Client: The target is an HdeA/HdeB family chaperone from an unclassified Rhizobium, with this sequence: MRKAIATLGFGILMAVSTQSHAEVLDMSTLKCSDTANWSEDEAGLVMFWMHGYYGGKAEDTRVDFDAITAVAGKLSEACAANPEVGLMTALKSVVGE

The starting minibinder is: SSRRLSEAEKRQILEEGRGYVLANAARAIRRARRRGDPELVRRATAAQRELFRRLLHLVDPDAPVDDFDRFVASL

Folding the sequences together gives this model.
């Protein structure tokens, strides 16, 4: 098994030690159009994940609560403009890639 | 057209996101501890706890944050 970098950032020793063989979502497969009618729960989950993942990837330990709202708004705008683009691609453009 | 997330996918996203957010918090707190300033550690911990609370409450506004406190105690 290829390791922690393989698909969804899973590490063998992740806190979710009971991860089953059930369908595993690869976040890179989501498109902006996929989010069009998401509930607050779905949007909140993805924003939670995105903040954790990109905050860790950037090794940014500074806390900026206003940036969370700004990123969500900018992502919504980018996705409305480009519905066929990958969700993670749109996020990269918003956070300064 | 939109795509719904299954319950298994939602659980996966929640658990992965939680892991990432807690790992980020641990990094910040350990960095503060290495500086040897107890006030810096207290402020970093409080800031990370508030960030965790705000992020968790995007998902569930009523979720308790006491698992953050248990996590920090284990560092």
């Amino acid at each position: 098994m290829r390791k922690a970098i393989a698909t969804l950032g899973f590490g063998i020793l992740m806190a979710v030690s009971t991860q089953s063989h059930a369908e595993v979502l690869d976040m890179s497969t989501l498109k902006c159009s996929d989010t069009a009618n998401w509930s607050e729960d779905e949007a909140g989950l993805v924003m939670f994940w995105m903040h954790g993942y990109y905050g860790g990837k950037a090794e940014d330990t500074r806390v900026d609560f206003d940036a969370i709202t700004a990123v969500a708004g900018k992502l919504s705008e980018a996705c409305a403009a480009n519905p066929e683009v990958g969700l993670m691609t749109a996020l990269k453009s918003v956070v300064g890639e | 057209s939109s795509r719904r997330l299954s319950e298994a996918e939602k659980r996966q996203i929640l658990e992965e996101g939680r892991g990432y957010v807690l790992a980020n918090a641990a990094r910040a707190i350990r960095r503060a501890r290495r500086r040897g300033d107890p006030e810096l550690v207290r402020r970093a911990t409080a800031a990370q706890r508030e960030l965790f609370r705000r992020l968790l409450h995007l998902v569930d506004p009523d979720a308790p944050v006491d698992d953050f406190d248990r996590f920090v105690a284990s560092l």

Consultant: Every structure and change in binding discussed here is a computed prediction rather than a measurement.

Client: What does E50D/R54N/L56A, in the binder's second helix, do?

Consultant: It is predicted to leave binding about the same, so the starting design remains the current lead. Glu50 rests against the target's Phe65, and the shorter Asp loses that contact, while Asn54 keeps the one Arg54 makes with the same ring. Position 56 only grazes the target's Phe48 as either Leu or Ala.

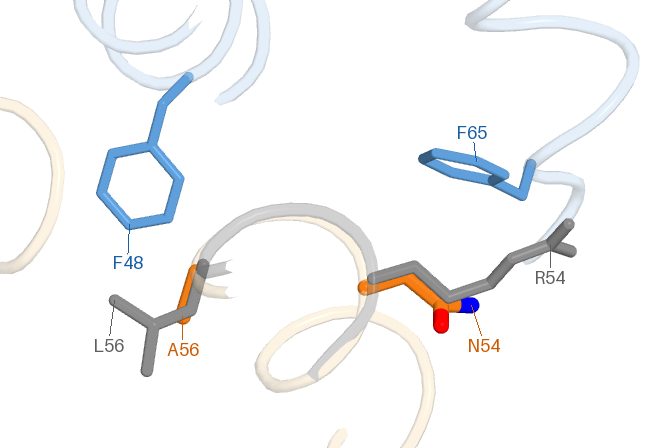
R54N and L56A beside the target's Phe48 and Phe65, with old side chains gray, new ones orange and target residues blue. Here and below, any dashes link polar atoms that lie close in one sampled model; the description keeps to bonds found in a majority of the models.

Client: What about I13F, in the first helix?

Consultant: That is predicted to weaken binding. Ile13 nestles among the target's Leu25, Met27, Leu45, Val46 and Trp49. Phe keeps most of these neighbors but loses Val46, suggesting that a flat ring fits this hydrophobic pocket less well than a branched side chain.

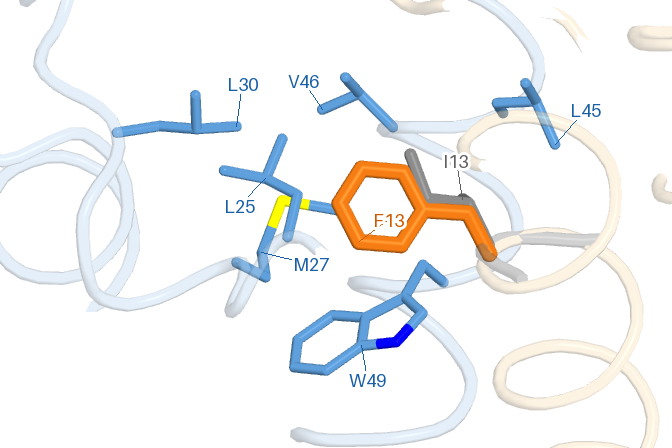
I13F among the target's Leu25, Met27, Leu45, Val46 and Trp49.

Client: And Q12M, next door?

Consultant: Binding is predicted to weaken. Gln12 lies against the target's Val24 and Leu25 and hydrogen-bonds to the backbone of Leu25. Met cannot donate that bond and rests on the target's Glu23 instead, so the amide probably helps hold this target loop.

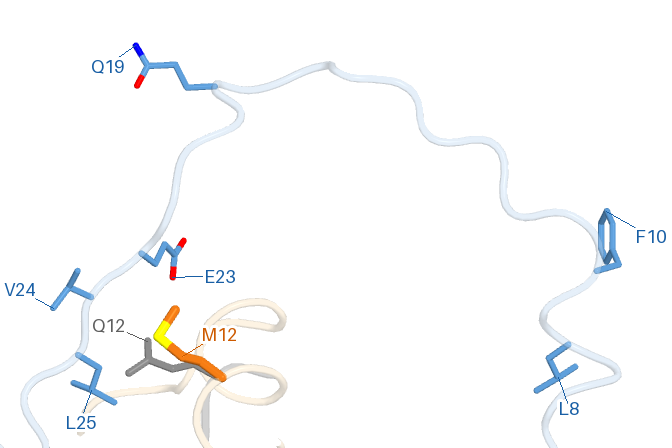
Q12M with the target's Glu23, Val24 and Leu25.

Client: How does A44Q fare in the second helix?

Consultant: It is predicted to strengthen binding, and this design becomes the current lead. Ala44 has no lasting contact with the target, whereas the longer, polar Gln reaches the backbone of the target's Thr61 and forms a hydrogen bond. That bond is the likely source of the gain, even though the binder's Leu51 loses touch with the target's His51.

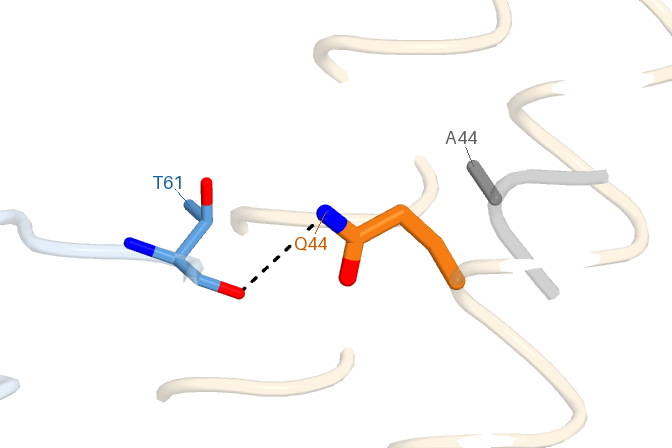
A44Q beside the target's Thr61.

Client: What happens with Y20F/A28G/Q48H, spread over both helices?

Consultant: Together they are predicted to strengthen binding, and all three join Gln44 in the current lead. Phe20 covers the target's Trp49, Gly52 and Tyr53 as Tyr did, so the hydroxyl seems unnecessary. Gly28 gives up most of Ala's contact with the target's Thr61. His48 keeps Gln's hydrogen bond to that residue's backbone and its contact with the target's Val63, and adds packing against Thr61. Salt bridges also appear from the binder's Lys10 and Arg31 to the target's Asp41 and Glu59, respectively. No one substitution can be given the credit.

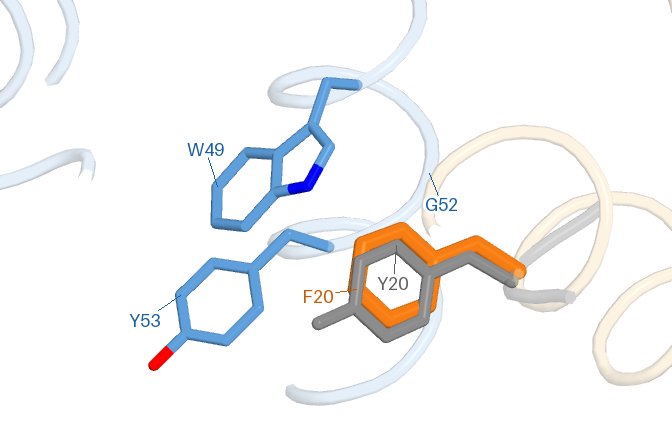
Y20F with the target's Trp49, Gly52 and Tyr53, the old binder overlaid on the new pose.

Client: What does K10L/Q44Y/R54F do, again across both helices?

Consultant: It is predicted to weaken binding greatly. Leu10 still lies on the target's Glu42 and Leu45 but cannot form Lys10's salt bridge to Asp41. Tyr44 loses Gln's hydrogen bond to the target's Thr61, and Phe54 keeps the target's Phe48 but leaves Phe65. The lost polar contacts are plausible causes, though their effects cannot be separated.

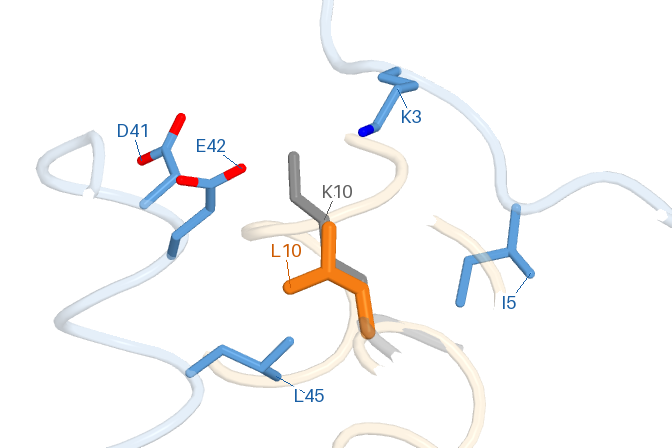
K10L with the target's Asp41, Glu42 and Leu45.

Client: And A47I, in the second helix?

Consultant: Predicted binding hardly moves, so Ala stays. Ala47 touches the target's Val63, and Ile extends to Phe65 as well. There seems to be room for the extra hydrophobic bulk, but no reward for it.

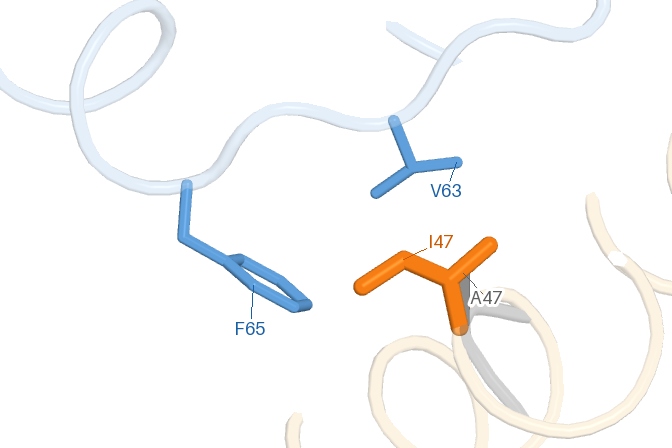
A47I beside the target's Val63 and Phe65.

Client: What about K10E/Q12D/I13L, all in the first helix?

Consultant: This set is predicted to weaken binding sharply. Glu10 trades the salt bridge with the target's Asp41 for a like charge close to Glu42. The shorter Asp12 loses Gln's hydrogen bond and scarcely reaches the target's Leu25. Leu13, though the same size as Ile, loses the target's Met27 and Val46. Repulsion and poorer fit may both contribute.

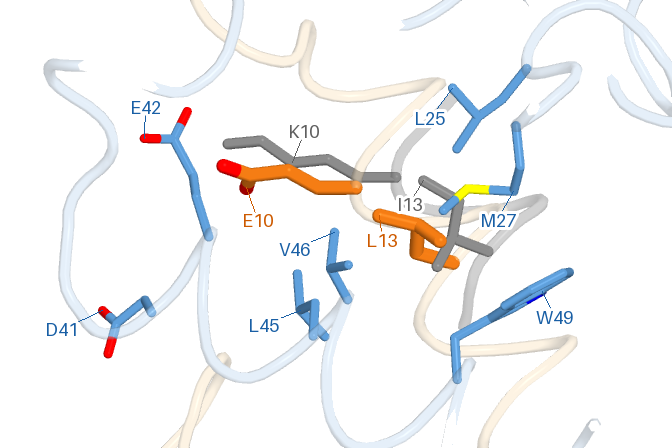
I13L and K10E with the target's Met27, Asp41, Glu42, Leu45 and Val46.

Client: Does the charge reversal R54E matter in the second helix?

Consultant: Binding is predicted to be essentially unchanged, and Arg is retained. Both side chains lie against the target's Phe48 and Phe65. The contact probably comes from their carbon stems, which would explain why charge matters little.

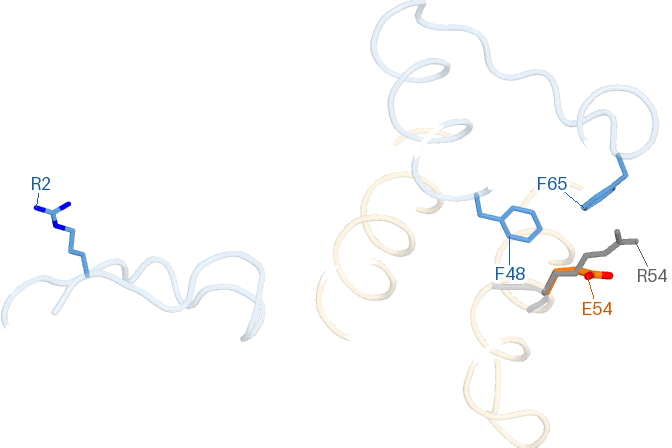
R54E with the target's Phe48 and Phe65.

Client: Back at position 47, what does A47Y do?

Consultant: The prediction is for much weaker binding. Tyr keeps Ala's contact with the target's Val63, adds Phe65 and hydrogen-bonds to His51. However, the binder's Arg27 loses the target's Thr61, and Arg31 loses its packing and backbone hydrogen bond with the target's Glu59. Since Ile is tolerated, the larger ring may be disturbing the fit against this target loop.

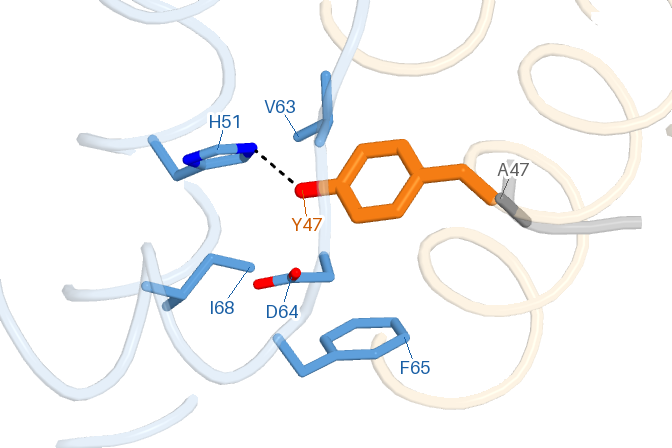
A47Y with the target's His51, Val63 and Phe65.

Client: How about L14E/R27E/L51K, in the two helices?

Consultant: They are predicted to weaken binding substantially. Glu14 puts a charge where Leu met the target's Leu45, and Glu27 leaves the target's Glu59 and Thr61 for Ala58. Lys51 abandons Leu's contacts with the target's Phe48 and Phe65 and bonds to the backbone of Asp60. The binder shifts, and its Asn24, Arg31 and Gln44 lose hydrogen bonds to the target's backbone. Charges at hydrophobic contacts are a likely problem, but none is isolated here.

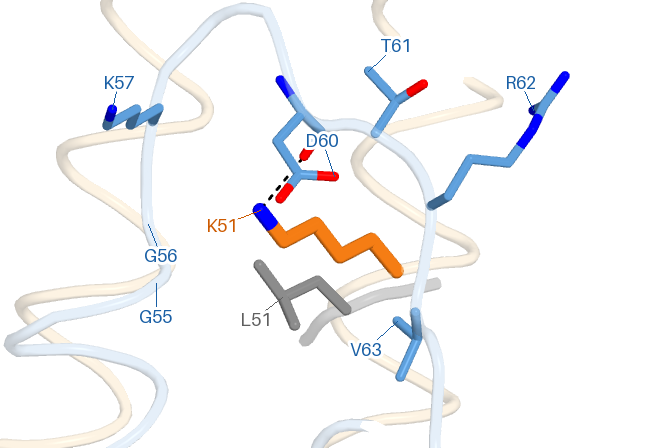
L51K with the target's Asp60, Thr61 and Val63, the old binder overlaid on the new pose.

Client: And E16Y/V59Y/D60G?

Consultant: Here binding is predicted to weaken markedly. In the first helix, Glu16 hydrogen-bonds to the target's Trp49, which Tyr only brushes. At the end of the second, Val59 touches the target's Leu45, and Tyr loses that contact. Loop position 60 has no lasting target contact as Asp or Gly. Either ring may fit poorly, and Gly could loosen the binder's fold.

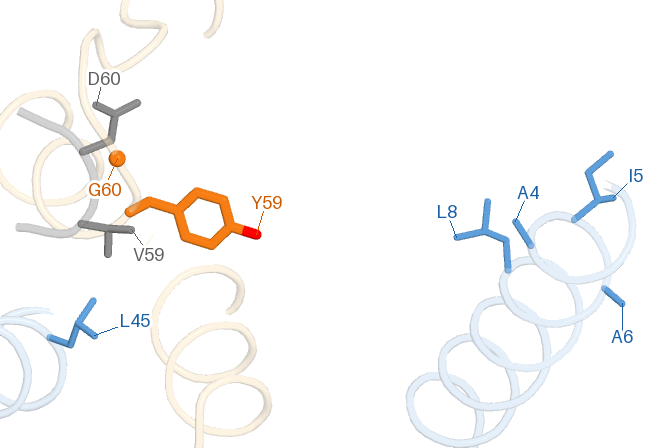
V59Y and D60G near the target's Leu45.

Client: What comes of E9M/G28H/L55W, in both helices?

Consultant: A large drop in binding is predicted. Met9 touches the target's Leu25 as Glu did, and His28, like Gly, only skims the target loop around Thr61. Trp55 spreads beyond Leu's partner, the target's Phe48, onto Met47, His51, Phe65 and Ile68. Yet the binder shifts, and its Arg4 and Leu5 lose their polar links to the target's Glu42. The added bulk may be displacing it.

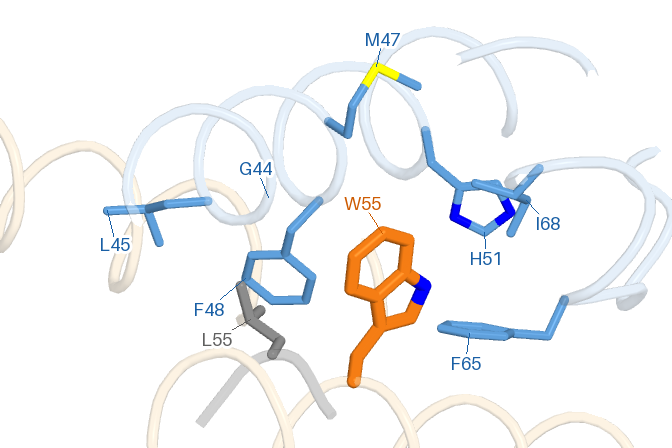
L55W with the target's Met47, Phe48, His51, Phe65 and Ile68.

Client: What about E9L alone?

Consultant: It is predicted to make little difference, so Glu stays. Leu extends the contact from the target's Leu25 to Glu23 and Val24, while the binder's Arg4 and Leu5 lose polar links to the target's Glu42. Gains and losses may cancel.

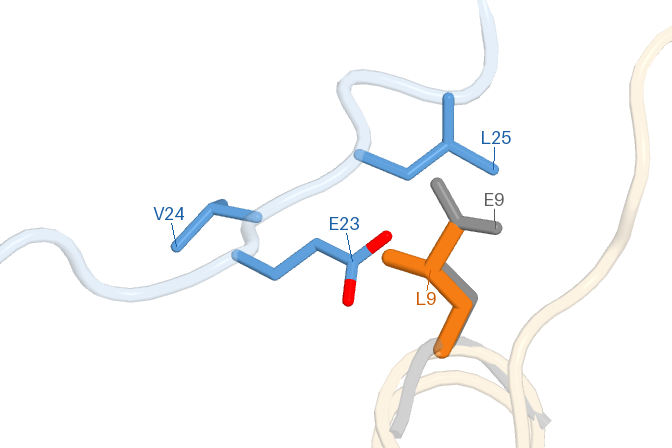
E9L with the target's Glu23, Val24 and Leu25.

Client: And E9Q/R31E/L58A, over the two helices?

Consultant: Predicted binding stays about level, and the current lead stands. Gln9 still touches the target's Leu25. Glu31 loses all of Arg's contacts with the target's Glu59, and Ala58 keeps the target's Leu45 but gives up Gly44 and Phe48. A new salt bridge from the binder's Arg27 to Glu59 may compensate, though the contacts do not fully explain this tolerance.

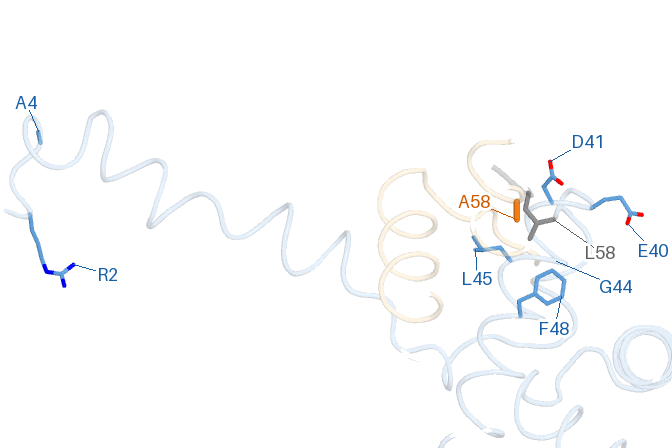
L58A with the target's Gly44, Leu45 and Phe48.

Client: What does N24T do in the first helix?

Consultant: No clear change in binding is predicted, and Asn is kept. Asn24 hydrogen-bonds to the backbone of the target's Gly52, whereas Thr rests on Thr61 instead. That bond appears replaceable.

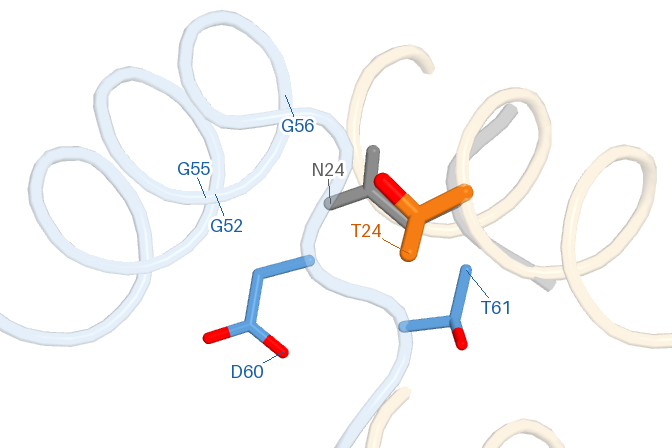
N24T with the target's Gly52 and Thr61.

Client: How does L51W fare in the second helix?

Consultant: It is predicted to leave binding much as it is, so Leu stays. Trp keeps Leu's contacts with the target's Phe48, Val63 and Phe65 and adds His51 and Gly52. The binder's His48 loses its hydrogen bond to the target's Thr61, perhaps offsetting the extra packing.

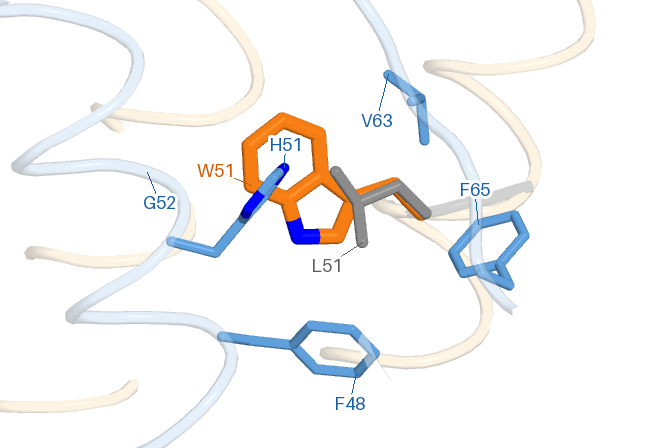
L51W among the target's Phe48, His51, Gly52, Val63 and Phe65.

Client: And S1A/R3L/L55I?

Consultant: Binding is again predicted to be similar, so none is carried forward. In the binder's opening loop, Ser1 hardly meets the target, and Ala makes no lasting contact. Leu3 loses Arg's hydrogen bonds with the target's Asp34 and Trp38, which suggests they are dispensable. In the second helix, Ile55 touches the target's Phe48 just as Leu does.

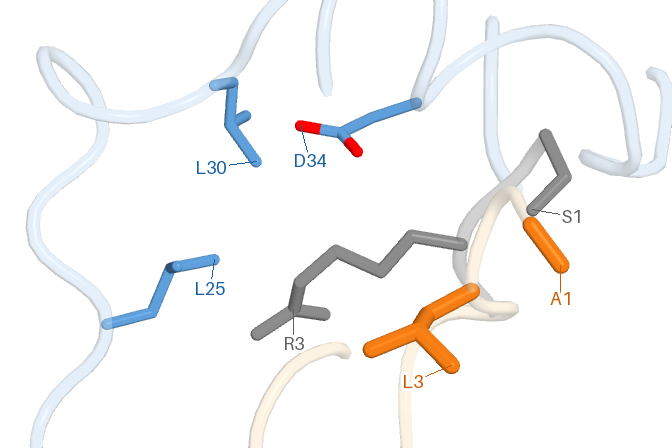
R3L and S1A near the target's Leu30 and Asp34.

Client: Which design comes out best overall?

Consultant: The one carrying Y20F/A28G/A44Q/Q48H, which is predicted to bind far more strongly than the start, with a confidently modelled interface. Its sequence is: SSRRLSEAEKRQILEEGRGFVLANAARGIRRARRRGDPELVRRQTAAHRELFRRLLHLVDPDAPVDDFDRFVASL

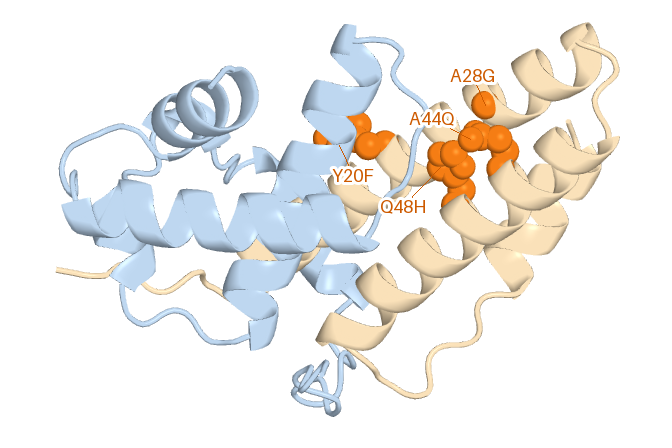
The final complex, with the target pale blue, the binder pale orange and side chains that differ from the start as orange spheres.

Client: So what does this target want from a binder?

Consultant: The predictions favor a well-fitted hydrophobic center bordered by hydrogen bonds. In the first helix, they favor branched Ile13 in the pocket around the target's Val46 and Trp49, and Gln12 bonding to the backbone of the target's Leu25. In the second, they favor Gln44 reaching the backbone of the target's Thr61, with a hydrophobic side chain at 51 against the target's Phe48, Val63 and Phe65.

On evidence from combined substitutions only, they also favor Lys10 near the target's Asp41 and Glu42, Glu16 and Phe20 at its Trp49, His48 beside its Thr61, and aliphatic residues at 14, 55 and 59 on its Leu45 and Phe48. Binder positions 3, 9, 24, 31 and 54 tolerate some variation.

They disfavor Phe at 13, Met at 12 and Tyr at 47 and, less certainly, an acid at 10, charges at 14 or 51, and large rings at 16, 44, 55 or 59. Extra contact area alone does not improve predicted binding, so a larger side chain should preserve the contacts already in place.